Interviewer: One arginine stands out on this target, a DUF3000 family protein from Cutibacterium. It sits in a strand, and the starting minibinder meets it from both a loop and a long helix. Here are the two chains.
Target: MYPVDFEELRSRILKYSWSSKLEVREIPAPTRISPFSVAIEGSVIIKGDELGSGRLILLHNPSGSEAWRGTSRFVAMIRAEVDPSMASDPLVGNVAWSWLTDSLDTHHALRHAEAGTVTSVVSRPFGQLAADPESNHIEVRASWTPTFSTAEDVDSHAESWSDLCLLSCGVSPIPDEITAISPRRAKLA
Starting binder: SIIREIFEKLSEKQLEIIYRFTDNQLSRLLQGKDEDDLTEEEREEIFELSAEVFLDAESVLDKIRSQ

Predicted complex (target, then binder):
């Protein structure tokens, strides 16, 4: 079986039908990491307000990479403003990481070698600055090695990144029409 | 890569610190200003370096921890 052509994967990512809550554009991809790459940036928009943003990179090296344990690597980088209680919650890292891994599982995105960090930033002004707003946000930085049998397999990873962006901003990724075909409605064979 | 070669000489603890860098920390280290103040060209440069630093640190940490 021949490996999936990177240009098919790239084209499919760029033409993916994203959630109406996520505005996506292609951005210049890193050029020094691998011979082939594509990058996108998404902004989470609810009722005209931007709640956060994310970037997704697909890297490809036909020679493979020992560190990736494969020939391709996804990198996701998400920044989202969150409630102060969430930013200070000692479990926020576990929760945010589970958003990624649960979504990859839900969409059947075959992959391995997941790695990353979740960073909480809390800033409280004092003294002459006490009237200034607090800052509460998380940054999720993750990478994983996908397994592609066909170019269509990229869709599950793209949807999982979209879910992570939305969930990081406190927005449900479940679209209204999914109830017609969702696993909770469908009788399992 | 020059970054990969530098990282291979660092301790595991130093790499763990680097692996956790945020984009704003990189922006301040490399451009002397907050991420929000970057020009589009500077944002692109910081994005490429952020991805490269993250993956190179990850790669070297993986190598150290696999031995």
């Amino acid at each position: 079986m021949y490996p999936v052509d990177f240009e098919e994967l790239r084209s499919r990512i760029l033409k993916y039908s994203w959630s109406s809550k996520l505005e996506v554009r292609e951005i210049p991809a890193p050029t020094r990491i691998s011979p082939f790459s594509v990058a996108i940036e998404g902004s989470v928009i609810i009722k005209g307000d931007e709640l956060g943003s994310g970037r997704l990179i697909l890297l490809h090296n036909p020679s493979g990479s020992e560190a990736w344990r494969g020939t391709s690597r996804f990198v996701a980088m998400i920044r989202a403003e969150v409630d102060p209680s969430m930013a200070s919650d000692p479990l926020v890292g576990n929760v945010a990481w589970s958003w990624l891994t649960d979504s990859l599982d839900t969409h059947h995105a075959l992959r391995h070698a997941e790695a990353g960090t979740v960073t909480s930033v809390v800033s409280r002004p004092f003294g002459q600055l006490a009237a200034d707003p607090e800052s509460n946000h998380i940054e999720v930085r993750a990478s994983w090695t996908p397994t592609f049998s066909t170019a269509e397999d990229v869709d599950s990873h793209a949807e999982s990144w979209s879910d992570l962006c939305l969930l990081s901003c406190g927005v449900s990724p479940i679209p209204d029409e999914i109830t017609a075909i969702s696993p909770r409605r469908a009788k399992l064979a | 890569s020059i970054i990969r070669e530098i990282f291979e000489k660092l301790s595991e603890k130093q790499l763990e610190i680097i692996y956790r860098f945020t984009d704003n920390q990189l922006s301040r280290l490399l451009q002397g200003k907050d991420e929000d103040d970057l020009t589009e060209e500077e944002r692109e440069e910081i994005f490429e370096l952020s991805a490269e630093v993250f993956l190179d640190a990850e790669s070297v940490l993986d190598k150290i921890r696999s031995q």
What should a reader know before we change anything?

Designer: That arginine is R141, and more arginines surround it: R32, R55, R69, R73 and R79. Greasy patches lie between them. The binder's helix 4 covers much of the site. Nothing here is measured: structures and binding effects alike are a model's predictions. Each trial is judged against the baseline, the best design so far.

Interviewer: Rank F47L/F54E, both in helix 4, against the baseline: which binds the target more strongly?

Designer: The baseline, by a large predicted margin. Its F47 rests against the target's I27, P30, A39, R55 and I57, while F54 covers V75, R141 and A142. With L47 and E54, the model finds no placement it trusts. Perhaps a charged glutamate suits F54's partly greasy surroundings poorly, but the two mutations can't be separated.

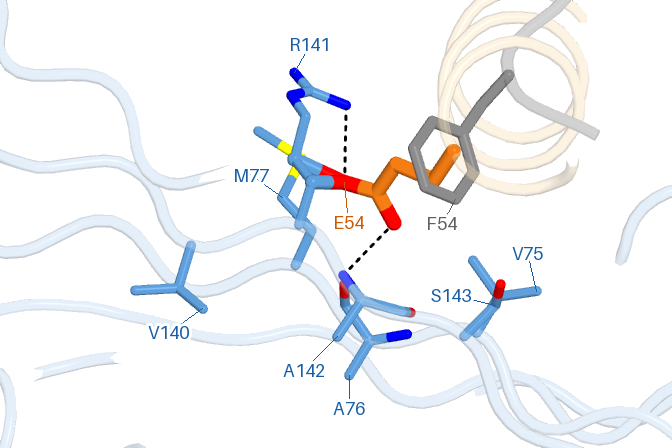
F54E beside the target's V75, R141 and A142, with the old side chain gray, the new one orange and the target blue. Dashes in these pictures mark polar contacts in a single prediction; only those that persist from model to model count as bonds in the text.

Interviewer: Does R43D/E58S, also in helix 4, weaken binding?

Designer: Yes, severely, by the model's estimate. In the baseline, R43 forms a salt bridge with the target's E41, though it sits near R55, which has the same charge. E58 pairs with R73 and hydrogen-bonds to S143. The variant's contacts can't be placed reliably. A likely problem is charge: D43 would repel E41, and S58 has none to offer R73.

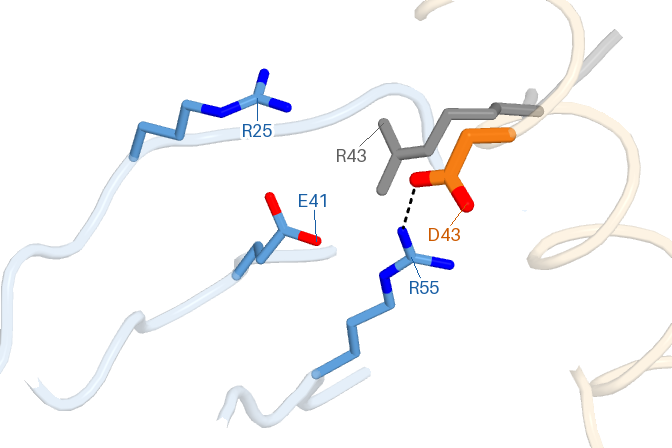
R43D near the target's E41, R25 and R55.

Interviewer: Does L49A/F54D make this binder stickier to the target?

Designer: No, it's predicted to be much less sticky. L49 only grazes the target's R32, whereas F54 lies over V75, R141 and A142. Again no dependable pose emerges. D54 swaps a large aromatic for a small charged group, which probably covers V75 and A142 less well. A49's share is unknown.

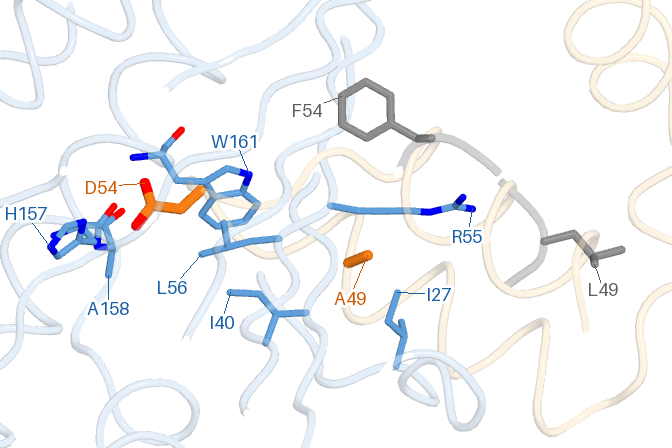
F54D and L49A laid onto the earlier design's pose, with the target's I27, R55 and W161 among the residues drawn.

Interviewer: Predict the direction in which F21M/I46F shifts affinity. One sits in a loop, the other in helix 4.

Designer: Upward; affinity likely rises, so both mutations join the baseline. The contacts don't explain why. M21 keeps the backbone hydrogen bond that F21 makes to the target's R141, and neither I46 nor F46 has a lasting target contact. Nearby, the binder's T22 moves from E139 to V121, and D23 trades its salt bridge with R55 for contact with E139.

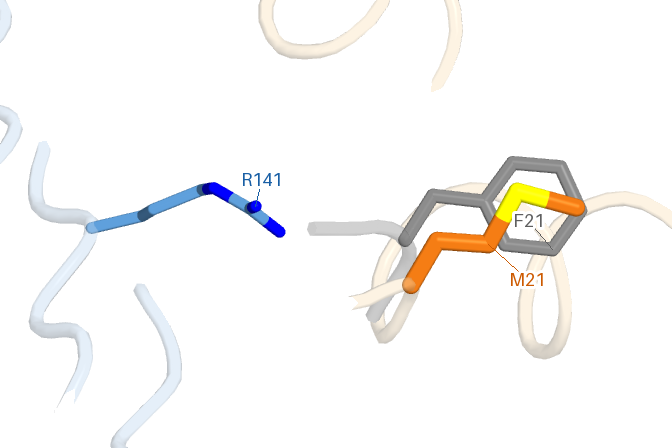
F21M at the target's R141.

Interviewer: Rank T22M/A51S against this new baseline: which binds more strongly?

Designer: The baseline, with a large predicted advantage. Loop residue T22 touches the target's V121. In helix 4, A51 lies lightly against P30, I33, I57 and M77. The variant has no reliable modelled interface. S51 puts a polar group among those mostly greasy neighbours, a plausible handicap, though M22 may matter too.

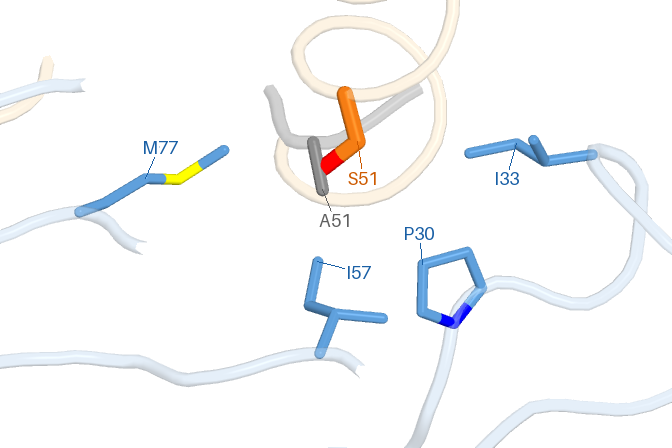
A51S among the target's P30, I33, I57 and M77.

Interviewer: Does L26Q/E52Y, in helices 3 and 4, weaken binding?

Designer: Yes, the model expects a large loss. L26 has only a light touch on the target's R141, but E52 forms a salt bridge with R32 and rests against I33. The new contacts are unresolved. Y52 has no negative charge for R32, which may explain part of the drop.

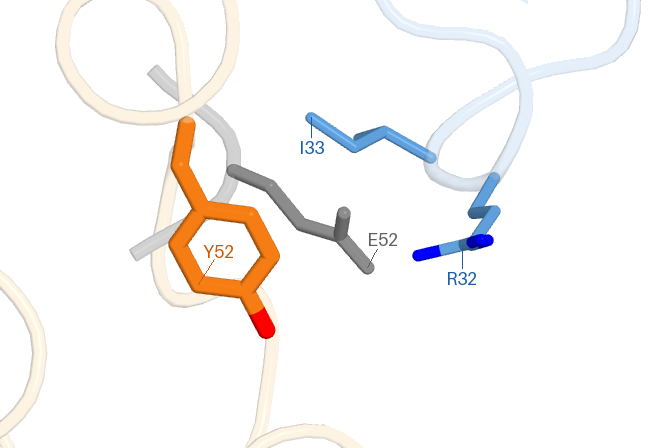
E52Y laid onto the earlier design's pose, near the target's R32 and I33.

Interviewer: Does F47L/A51E make the binder stickier?

Designer: No, far less sticky, according to the prediction. F47 now contacts the target's I27, E41 and R55, and its backbone hydrogen-bonds to R55. A51 still skims P30, I33, I57 and M77. Neither replacement can be placed with any certainty. E51 would bring both bulk and charge to a mostly greasy spot, a reasonable suspect.

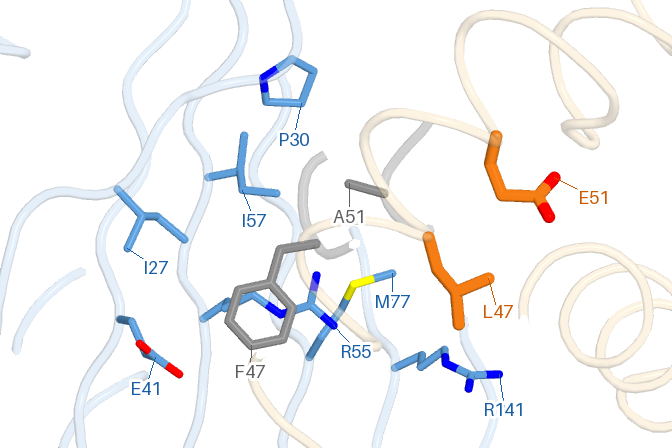
F47L and A51E laid onto the earlier design's pose, with the target's I27, R55, I57 and M77 among the residues drawn.

Interviewer: Predict the direction in which E48D/E52D shifts affinity. Both keep their negative charge.

Designer: Downward, and by a lot. E48 touches the target's P30 and hydrogen-bonds to T31, through both its side chain and its backbone. D48 still meets P30 and gains a salt bridge with R32, but those hydrogen bonds go. D52 stays against I33 yet loses E52's salt bridge with R32. Aspartate is shorter than glutamate, so reach may be the issue.

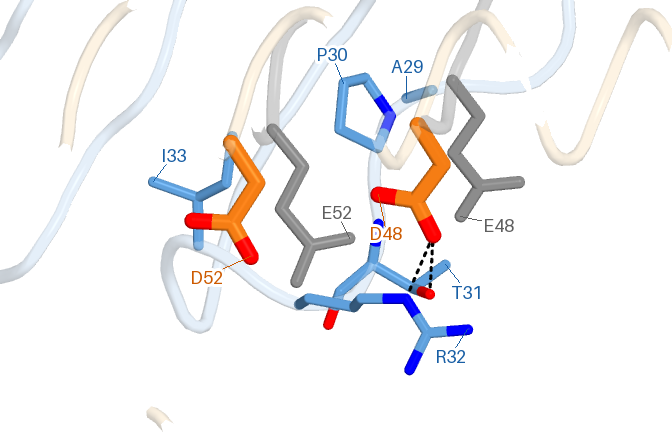
E48D and E52D beside the target's P30, T31, R32 and I33.

Interviewer: Rank F47M/D62E, both in helix 4, against the baseline.

Designer: The baseline is predicted to bind more strongly; the loss is clear but not among the largest. M47 keeps F47's contacts with the target's I27 and R55, including the backbone hydrogen bond, but leaves E41. E62 loses D62's salt bridge with R69, and T22 lets go of V121. The lost charge pairing may contribute, even though E62 is still negative.

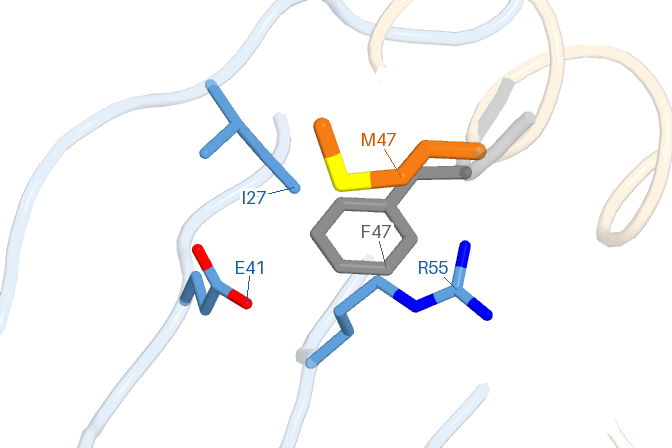
F47M near the target's I27, E41 and R55.

Interviewer: Does R43P/E58L weaken binding?

Designer: Yes, strongly, by prediction. The baseline's R43 pairs with the target's E41 despite sitting close to R25, and E58 holds R73 and S143. No trustworthy interface appears for the variant. Proline and leucine are both uncharged, so neither could replace the salt bridge at its position, a probable cost.

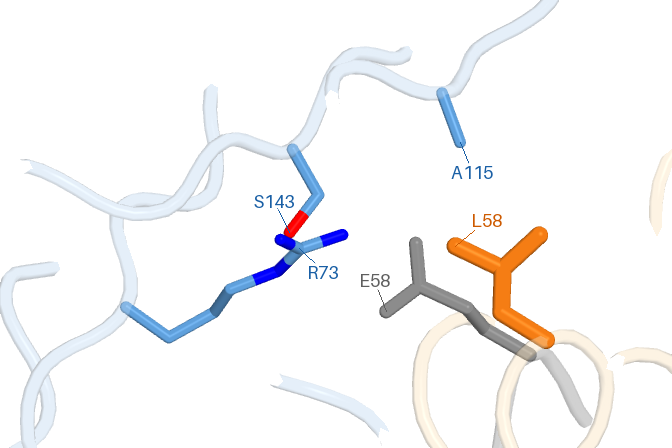
E58L facing the target's R73, A115 and S143.

Interviewer: Does L26F/F47I make the binder stickier?

Designer: Yes, much stickier in the model, so both mutations are carried forward. F26 settles against the target's R141, which L26 merely brushed. I47 keeps R55 but gives up I27, E41 and the backbone hydrogen bond. Elsewhere, R20's backbone bonds to T119, and T22 shifts from V121 to T119 and E139. M21 loses its bond to R141, and D23 its contact with E139. F26's larger, aromatic side chain may cover R141 better, but the pair shares the credit.

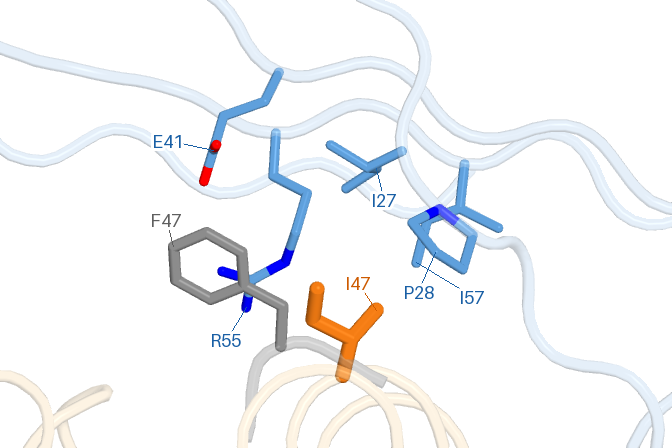
F47I near the target's I27, E41, R55 and I57.

Interviewer: Predict the direction in which F26W/L55T shifts affinity.

Designer: Sharply downward. F26 covers the target's R141, and L55, in helix 4, rests against V75. The variant gives no usable picture of either contact. T55 is smaller and more polar than leucine, so it may suit V75 less well. W26 is still aromatic, so that property alone doesn't rescue the pair.

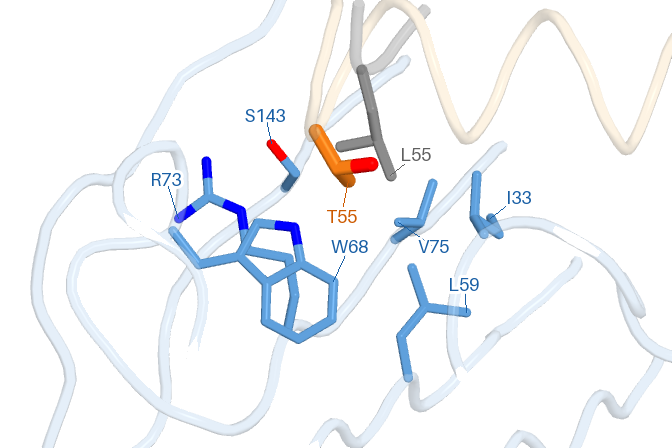
L55T near the target's V75, I33, L59 and W68.

Interviewer: Rank L55M/E58G against the baseline.

Designer: The baseline comes out ahead, by a clear but not extreme predicted margin. M55 leaves the target's V75 for I33, L59 and W68, and its backbone bonds to R73. G58 only skims A115, losing E58's salt bridge with R73 and hydrogen bond to S143. Y19 also loses its side-chain bond to G116. Glycine has no charge to offer R73, a likely factor that M55's new contacts don't offset.

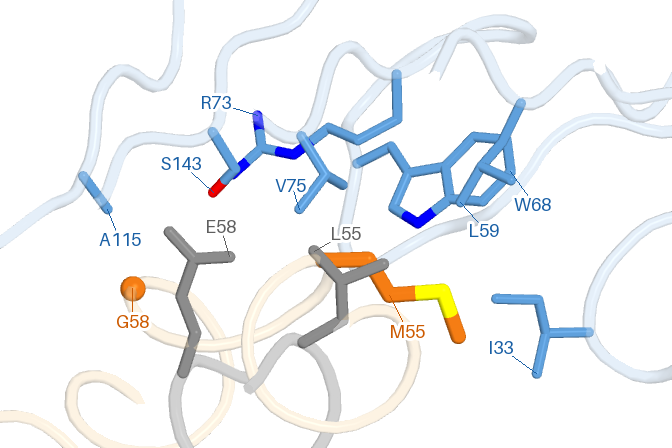
L55M and E58G among the target's L59, W68, R73, V75 and S143.

Interviewer: Does E48R/A51D weaken binding?

Designer: Yes, with a large predicted drop. E48 touches the target's P30, T31 and R32 and hydrogen-bonds to both T31 and R32. A51 lightly meets I33 and I57. The model can't settle the variant's contacts. R48 would set positive charge beside R32, a plausible source of repulsion, while D51 adds a charge of its own near greasy residues.

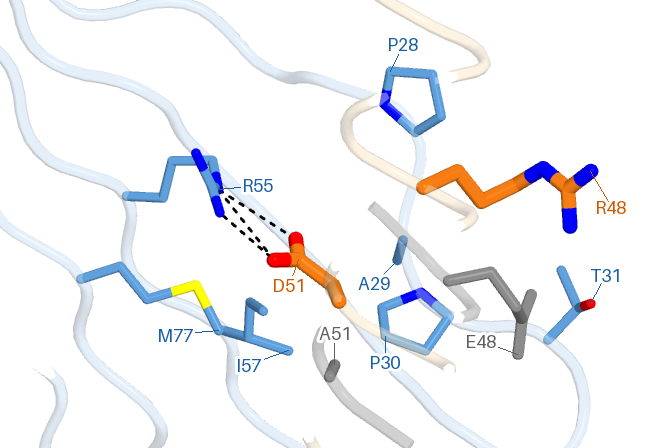
E48R and A51D near the target's P30, T31, R55 and I57.

Interviewer: Does D23L/E48L, in helices 3 and 4, make the binder stickier?

Designer: No, much less sticky, the model says. D23 now forms salt bridges with the target's R55, R79 and R141. L23 keeps contact with M77 and the backbone bond to E139, but loses all three. L48 gains P28 and A29 while dropping the bonds to T31 and R32. F26 also comes away from R141. Uncharged leucine can't answer those arginines, which probably hurts.

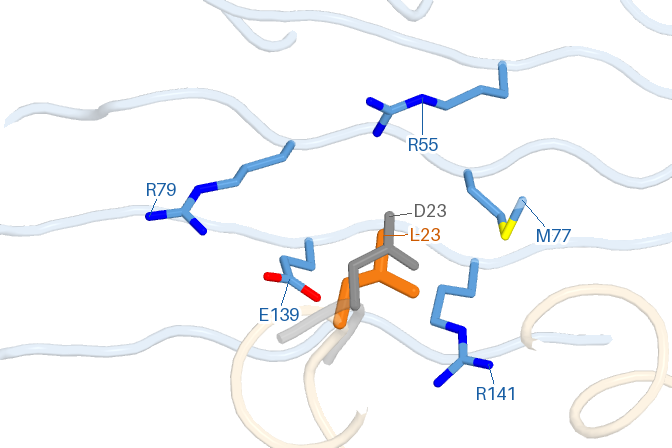
D23L among the target's R55, M77, R79, E139 and R141.

Interviewer: Predict the direction in which T22K/D23I shifts affinity.

Designer: Downward, by a large amount. T22 rests against the target's T119 and E139, next to D23 and its three salt bridges. The modelled variant offers no contacts worth reading. I23 lacks the charge that D23 presents to R55, R79 and R141, a likely weakness. K22's effect can't be isolated.

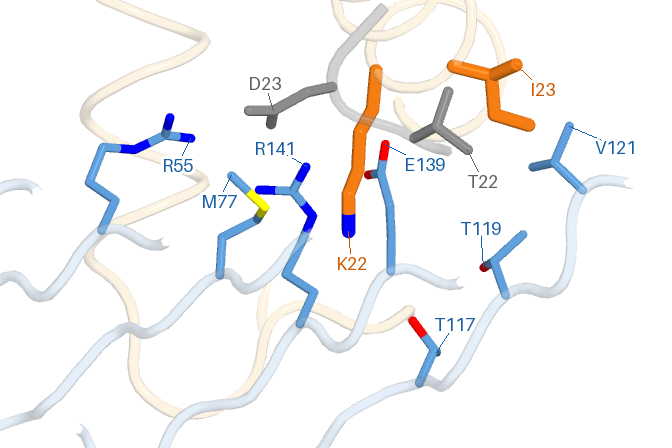
D23I and T22K laid onto the earlier design's pose, near the target's R55, R79, T119, E139 and R141.

Interviewer: Rank E35N/I47L, in a loop and helix 4, against the baseline.

Designer: The baseline is predicted to be far stronger. L47 actually adds the target's I27 and a backbone bond to R55. But N35 merely grazes R79, where E35 forms a salt bridge, and F26 loses R141. Asparagine carries no charge, which may be part of the cost.

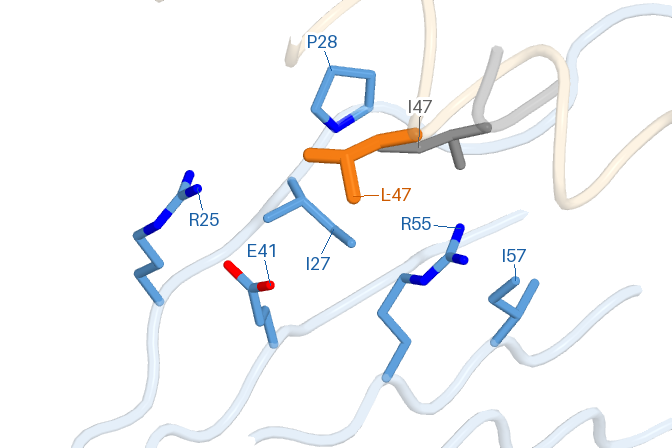
I47L near the target's I27, E41, R55 and I57.

Interviewer: So which design stands at the end?

Designer: The baseline carrying F21M, I46F, L26F and F47I, predicted to bind far more strongly than the start.
Final binder: SIIREIFEKLSEKQLEIIYRMTDNQFSRLLQGKDEDDLTEEEREEFIELSAEVFLDAESVLDKIRSQ

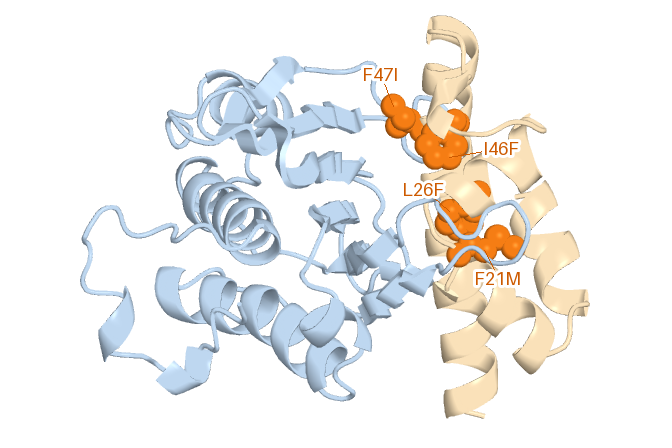
The whole final complex, with the target pale blue, the binder pale orange and the changed side chains as orange spheres.

Interviewer: What does this target want from a binder?

Designer: The predictions favor negative charge facing its arginines: D23 for R55, R79 and R141, E35 for R79, E58 for R73 and D62 for R69. Length seems to matter too, since the shorter E48D/E52D pair fares badly near T31 and R32. R43 is the counterpart, a positive charge for the target's E41.

Between the charges, keep F54 and L55 greasy against V75, and keep position 51 small and nonpolar; serine, aspartate and glutamate all appear in losing pairs there. F26 looks useful over R141, and I47 suits the final design although it makes fewer contacts than F47 did. Contact counts alone are a poor guide.

Avoid stripping or reversing those charges, or placing charge at 51 or 54. Hold all this with some doubt: every trial changes two residues, so no single mutation's effect is isolated.